# A minibinder for *Hydra vulgaris* deoxyuridine 5'-triphosphate nucleotidohydrolase

The target was deoxyuridine 5'-triphosphate nucleotidohydrolase from *Hydra vulgaris*.

Target sequence: MKTVKIIDTKGWSLYATKGSAAFDLRSTERKVILPYQRILISTGVFISEMDRDLQGWITSKSGLAIQNGITVLNSPGIIDSDYRDEIYVILYSSSIETYIVTVGQSIAQMTFVPFFLQKEFHGL

Starting binder sequence: GWILIIARWIYENEDGEEVIVLEVTIFFDDDGDVEVYVKVPDSSEDDLKKLRLKRLEIEITIN

Co-folded model of the target and the binder:
Amino acid sequence: MKTVKIIDTKGWSLYATKGSAAFDLRSTERKVILPYQRILISTGVFISEMDRDLQGWITSKSGLAIQNGITVLNSPGIIDSDYRDEIYVILYSSSIETYIVTVGQSIAQMTFVPFFLQKEFHGL
Amino acid sequence: GWILIIARWIYENEDGEEVIVLEVTIFFDDDGDVEVYVKVPDSSEDDLKKLRLKRLEIEITIN
């Protein structure tokens, strides 16, 4: 049994899918993304608790990717179980057009994935 | 395995006290079926309008 506790300061984030508990990450701010620019987006979302054998995955939204050329640059963006700062999303534009992120717009999705702890490998 | 999600919307009243205004429980069972339970306060609509959203708290349990 594994648990994670999340704080969303905007109260926007609840969307659950079967099997992975994926939910939307939404922008707290209006941002302009120039062609081929990477940019950080504030979400107002924090992890308050997470079991050590869980990690968060931040992934692109398919509609933004195909329609606007907007992706999460480091997808899947890994949120370690001890990360307690605000979750930011790194967006990248592959488009020749300028894109505007609006307040409350869904710009990524996050899921939680179980894994084996790396300390079991006994590194150097 | 199963997944349990409990979401609580936390508001602040005029005295600065925190209250749970909405609690949603989502249960994905081993067969992939979904059950949803919603708990709301026994409060008047006028009393609810005096509240200010503070945060959403989400607890996810995976088995």

All structures and outcomes described here were computed predictions, untested by experiment.

## Round 1: aspartate 30 to glutamate

The binder's Asp30, a loop residue with no lasting target contact, was lengthened to glutamate. Taken on its own, the edit was predicted to be roughly neutral for binding, and the starting sequence remained the working design. Glu30 stayed clear of the target too, probably explaining the tolerance.

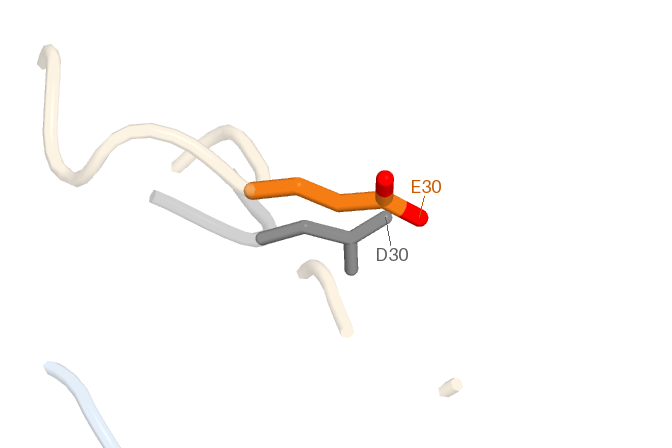
Aspartate 30 to glutamate, with the old side chain gray and the new orange; target residues, blue in other close-ups, are too distant to appear. The close-ups each come from a single predicted structure, whose polar contacts are dashed; some don't hold up in repeat predictions, and the text doesn't count them.

## Round 2: isoleucine 58 to tryptophan

Tryptophan replaced Ile58 in the binder's fourth strand, where the backbone hydrogen-bonded to that of target Ile6. The variant was predicted to bind less avidly than the working design and was dropped. It could not be placed reliably on the target; the indole may have been too bulky for the paired strands.

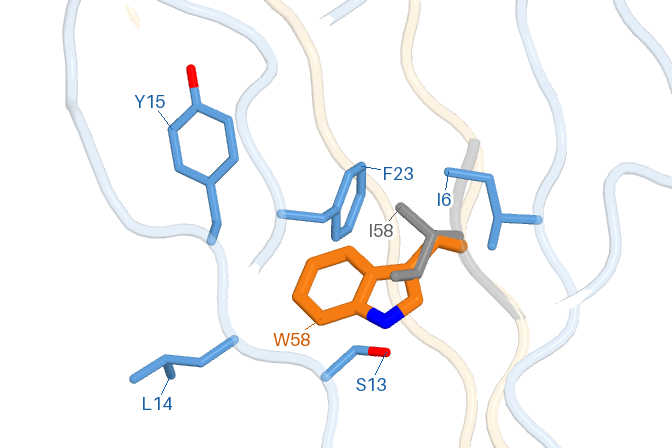
Isoleucine 58 to tryptophan, with target Ile6, Leu14 and Phe23.

## Round 3: leucine 56 to threonine

Binder Leu56, also in the fourth strand, shared a backbone hydrogen bond with target Asp8 and rested against Asp8 and Gly11. Calculations indicated that threonine here was about neutral toward complex formation, and leucine stayed. Thr56 lost the packing against Asp8 but kept the hydrogen bond and the Gly11 contact, suggesting that a smaller, strand-favoring residue sufficed.

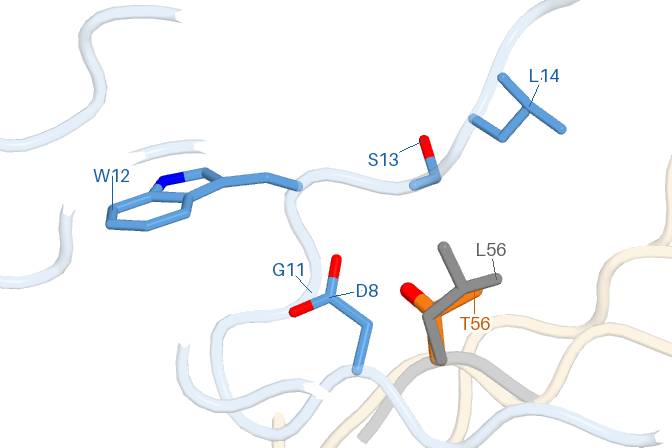
Leucine 56 to threonine, with target Asp8 and Gly11 through Leu14.

## Round 4: tryptophan 2 to tyrosine

Trp2, in the binder's first strand, lay against target Met1. Introduced in its place, tyrosine left the predicted affinity essentially conserved and was not adopted. Tyr2 only grazed Met1, but binder Asn63 now packed against that residue and hydrogen-bonded to its backbone, perhaps compensating.

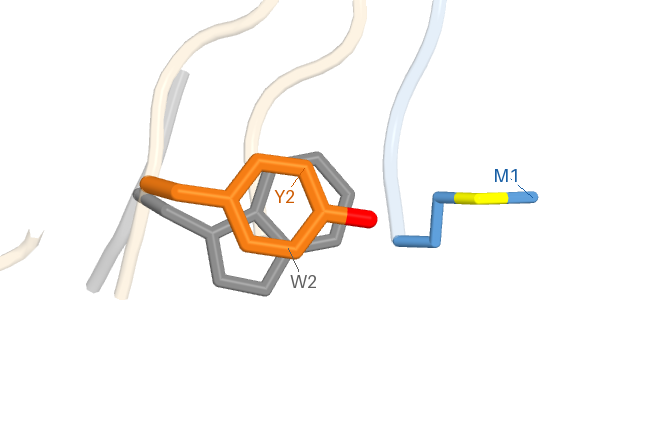
Tryptophan 2 to tyrosine, beside target Met1.

## Round 5: isoleucine 3 to methionine

The binder's first-strand Ile3, which brushed target Gly19, Ser20 and Ala21, became methionine. By itself, the edit appeared neutral for modelled binding, and isoleucine stayed. Met3 settled against Ala21, while binder Ile5 lost that contact and binder Phe28 lost target Ala16, possibly an even trade.

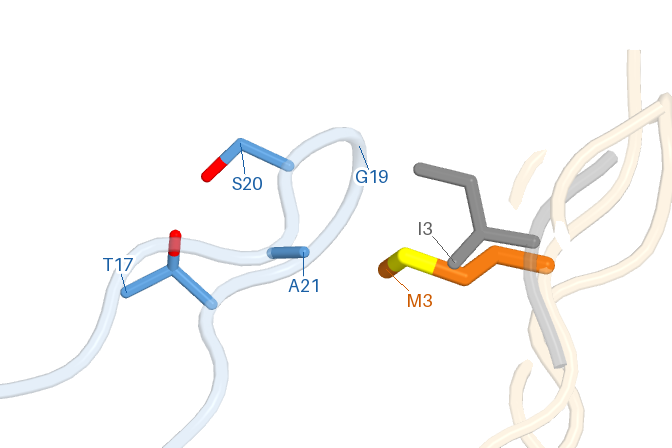
Isoleucine 3 to methionine, with target Thr17, Gly19, Ser20 and Ala21.

## Round 6: tryptophan 9 to valine

Valine replaced the binder's first-strand Trp9, which lay against target Gly11 and hydrogen-bonded to its backbone. The variant was expected to bind far less avidly than the working design and was discarded. No dependable complex emerged, plausibly because valine had neither the indole's broad face nor its hydrogen-bond donor.

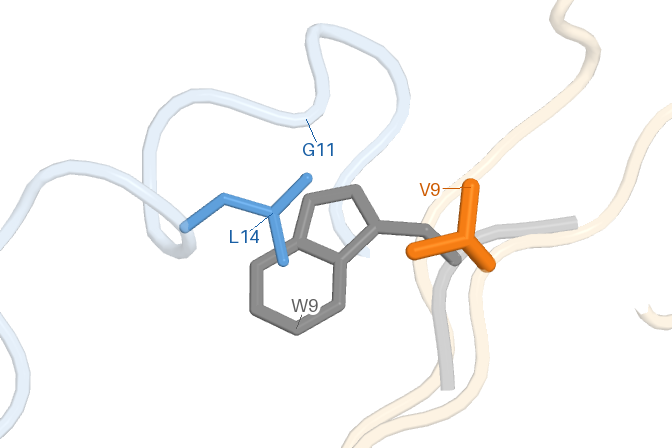
Tryptophan 9 to valine, with target Gly11 and Leu14.

## Round 7: phenylalanine 28 to histidine

Phe28, in the binder's second strand, covered target Ala16, Thr17 and Lys18. Calculations indicated that histidine here made little difference to complex formation, and phenylalanine stayed. His28 kept the contacts with Thr17 and Lys18, so a smaller, more polar aromatic ring seemed adequate.

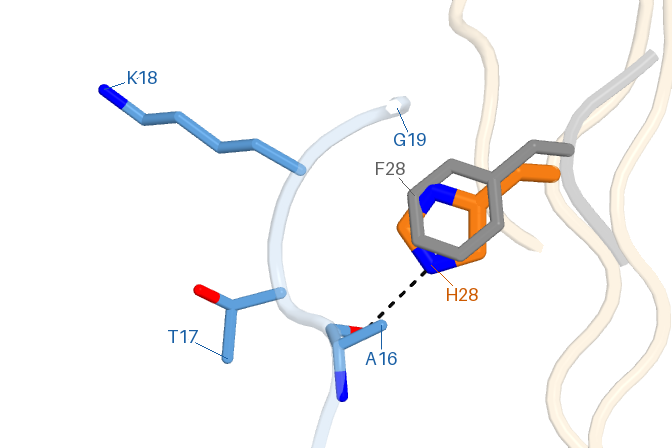
Phenylalanine 28 to histidine, with target Ala16 through Gly19.

## Round 8: isoleucine 60 to glutamate

The binder's fourth-strand Ile60 paired its backbone with target Val4 and nestled among target Val4, Ala21 and Phe112. Introduced here, glutamate severely compromised the predicted affinity and was rejected. The binder's placement became uncertain, probably reflecting the cost of burying a carboxylate among nonpolar side chains.

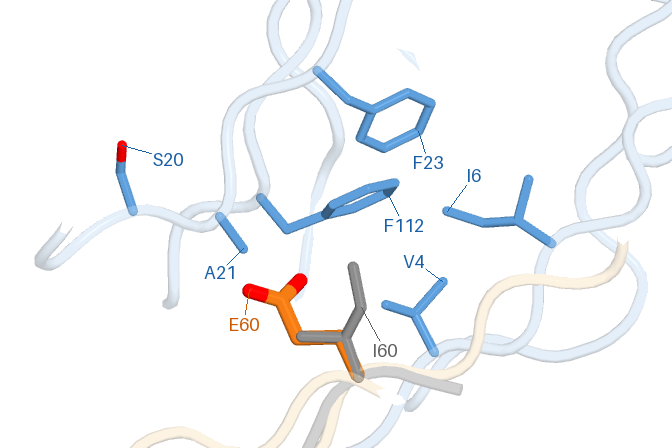
Isoleucine 60 to glutamate, overlaid on the earlier pose, with target Val4, Ala21 and Phe112.

## Round 9: leucine 53 to phenylalanine

Leu53, in the binder's fourth strand, only skimmed target Lys10 and Gly11. Taken alone, its replacement by phenylalanine was predicted to favor binding, and the edit entered the working design. Phe53 lay against target Thr9, Lys10 and Gly11, its broad ring probably covering this loop more fully. Binder Ile5 lost contact with target Ala21, as it had in several neutral rounds.

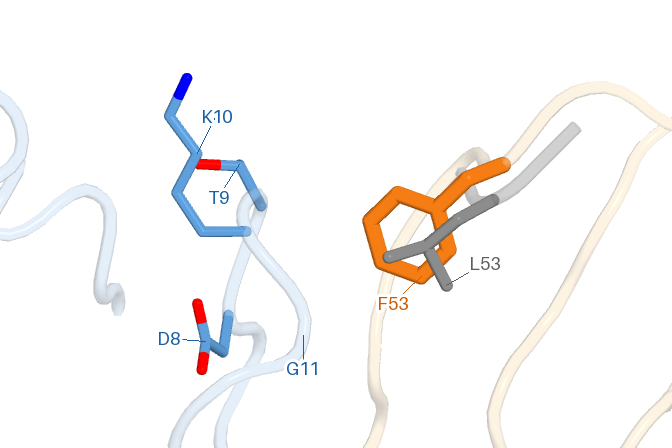
Leucine 53 to phenylalanine, with target Asp8 through Gly11.

## Round 10: phenylalanine 28 to leucine

Binder Phe28, still against target Ala16, Thr17 and Lys18, became leucine. The variant was predicted to bind less avidly than the working design and was set aside. Leu28 gave up those contacts and merely grazed target Gly19, although binder Val34 reached Lys18. Since histidine had been tolerated, a flat ring seemed to matter more than hydrophobicity.

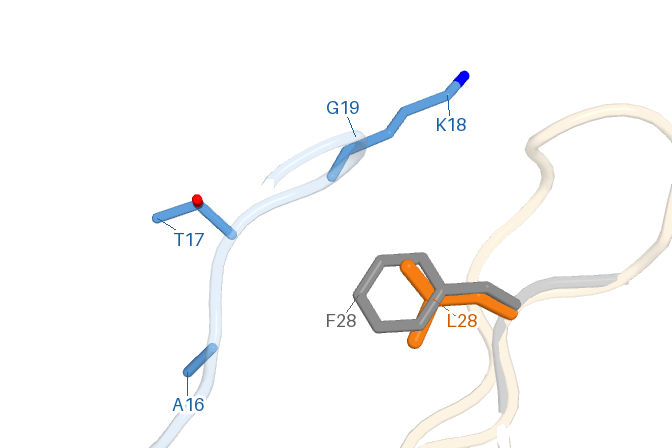
Phenylalanine 28 to leucine, with target Ala16 through Gly19.

## Round 11: isoleucine 62 to aspartate

Ile62, late in the binder's fourth strand, made a backbone hydrogen bond with target Lys2. Calculations indicated that aspartate here strongly disfavored complex formation, and it was rejected. No reliable binding mode remained. Aspartate is a poor strand former and may have frayed this end of the pairing.

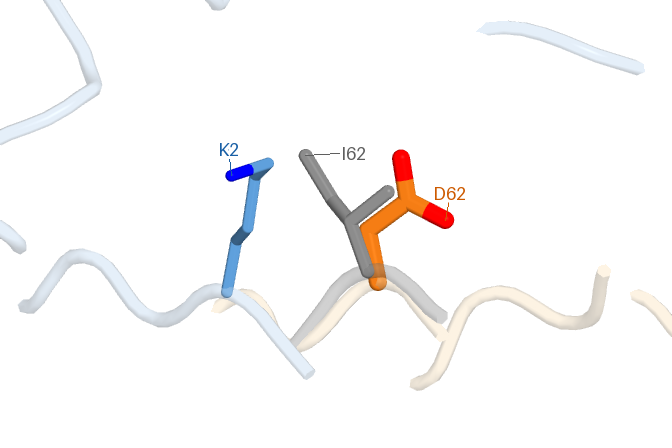
Isoleucine 62 to aspartate, beside target Lys2.

## Round 12: proline 41 to lysine

Pro41 sat in a binder loop without persistent target contact. Introduced there, lysine improved the predicted affinity and joined the working design. Lys41 made no steady contact either, so the contacts did not explain the gain.

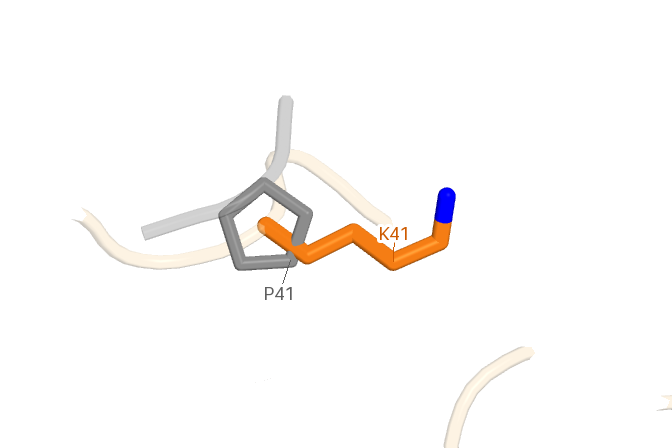
Proline 41 to lysine, with no target residue near enough to draw.

## Round 13: isoleucine 58 to asparagine

Binder Ile58, backbone-paired with target Ile6, became asparagine. On its own, the edit was predicted to disfavor binding greatly, and isoleucine stayed. The complex could no longer be modelled with confidence. Together with the tryptophan result, this suggested a need for a moderately sized, nonpolar, strand-favoring residue.

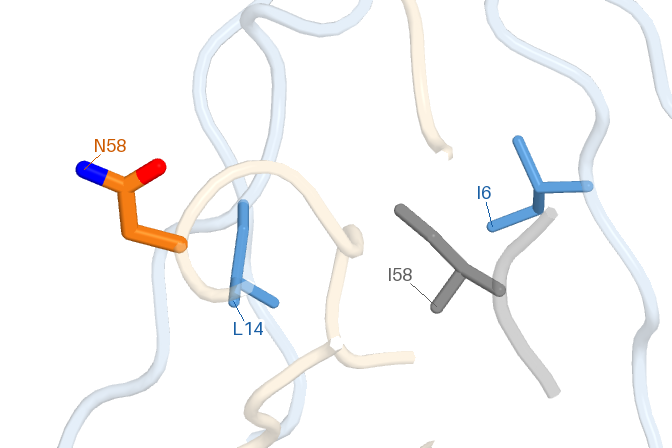
Isoleucine 58 to asparagine, overlaid on the earlier pose, with target Ile6 and Leu14.

## Round 14: alanine 7 to glycine

Glycine replaced the binder's first-strand Ala7, which rested against target Leu14. The variant was expected to bind more avidly than the working design and succeeded it. Gly7 scarcely touched Leu14, but binder Ile5 and Ile58 now both packed against that leucine. Binder Ile26 also gained target Ala16, while binder Ile60 lost target Ala21. Removing the methyl group may have let the larger side chains close around Leu14.

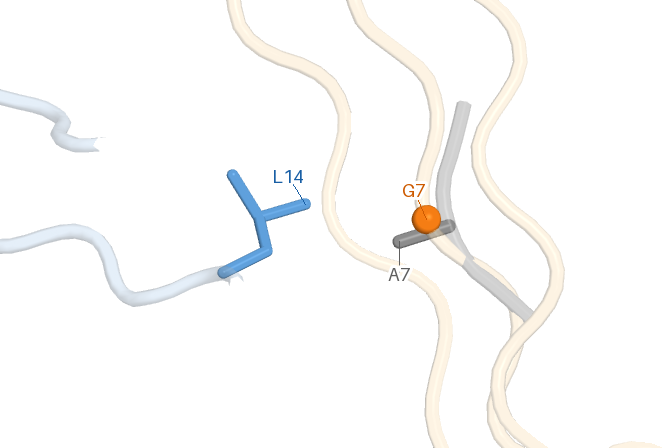
Alanine 7 to glycine, beside target Leu14.

## Round 15: serine 43 to leucine

Ser43, in a binder loop, had no steady hold on the target. Calculations indicated that leucine here disfavored complex formation, and serine stayed. Leu43 found no lasting partner, yet binder Ile5, Ile26 and Ile58 lost contact with target Leu14, Ala16 and Phe23, respectively. The effect seemed indirect, and its cause was unclear.

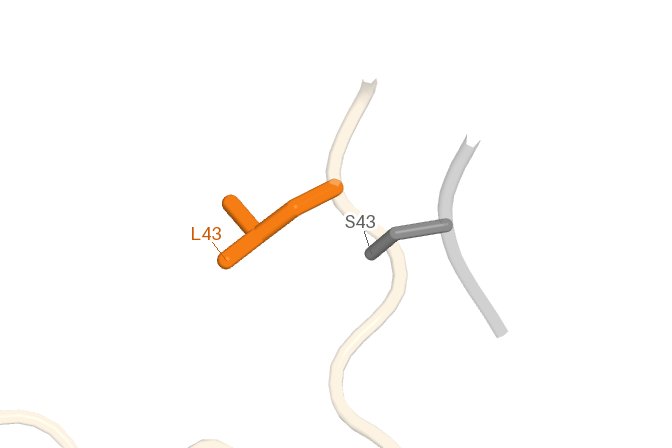
Serine 43 to leucine, with no target residue near enough to draw.

## Round 16: tryptophan 9 to arginine

Binder Trp9 still held target Gly11 through packing and a hydrogen bond. Introduced here, arginine badly compromised the computed affinity and was discarded. The binder shifted, Arg9 made no stable contact, and binder Trp2, Ile5 and Ile26 lost target Met1, Leu14 and Ala16, respectively. Arginine can also donate hydrogen bonds, so the rigid indole, missing from valine too, probably mattered.

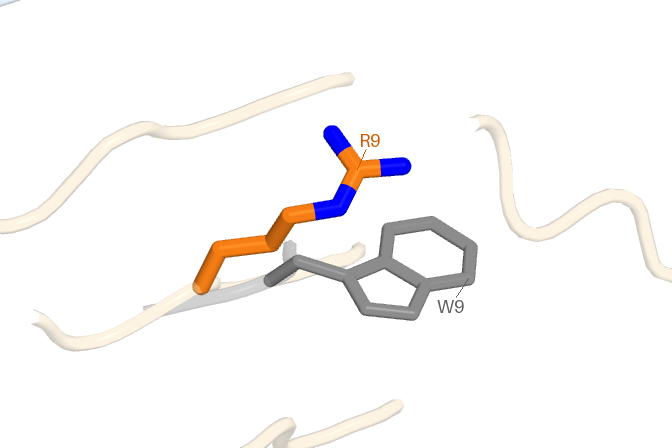
Tryptophan 9 to arginine, with the old binder overlaid on the new pose and no target residue near enough to draw.

## Round 17: leucine 56 to proline

Proline replaced binder Leu56, which touched target Asp8 and Gly11 and paired its backbone with Asp8. Taken alone, the edit was predicted to disfavor binding strongly and was rejected. No trustworthy placement was found. Unlike the tolerated threonine, proline lacks an amide hydrogen and constrains the backbone, which probably disrupted the strand pairing.

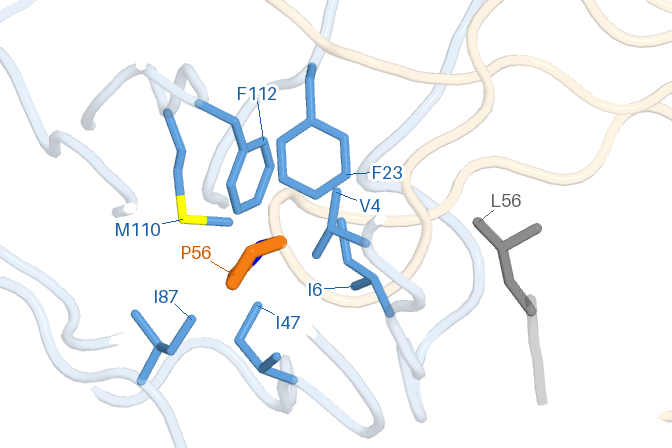
Leucine 56 to proline, overlaid on the earlier pose, with target residues including Val4, Ile6, Phe23 and Phe112.

## The final design

The best design carried leucine 53 to phenylalanine, proline 41 to lysine and alanine 7 to glycine. It was predicted to bind far better than the starting design, with a confidently modelled interface.

Final binder sequence: GWILIIGRWIYENEDGEEVIVLEVTIFFDDDGDVEVYVKVKDSSEDDLKKLRFKRLEIEITIN

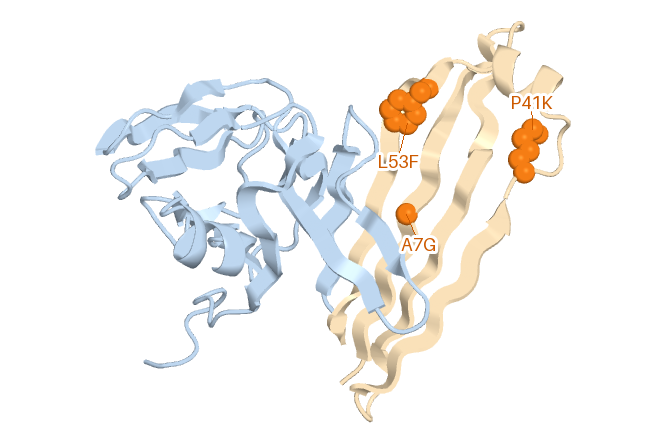
The final complex, with the target pale blue, the binder pale orange and the side chains that differ from the start as orange spheres.

## What the predictions favored

The predictions favored a binder strand paired with target Asp8, Ile6, Val4 and Lys2 through binder positions 56, 58, 60 and 62. Leucine or threonine served at 56. Isoleucine was preferred to every replacement tried at the other three: in the final model, Ile58 packed against target Ile6, Leu14 and Phe23, and Ile60 against target Val4 and Phe112.

The target loop around Gly11 favored aromatic partners, tryptophan at binder position 9 and phenylalanine at 53. Target Leu14 was best accommodated by glycine at binder position 7, with isoleucines 5, 26 and 58 around it. A ring was preferred at binder position 28 when tested, although Phe28 was not among the final contacts. Binder loop positions 41 and 43 favored lysine and serine, respectively, without steady contact.

The binder edits most worth avoiding, by these predictions, were proline at 56, asparagine at 58, acidic residues at 60 or 62, and valine or arginine at 9. Tryptophan at 58 and leucine at 28 or 43 carried smaller but clear penalties.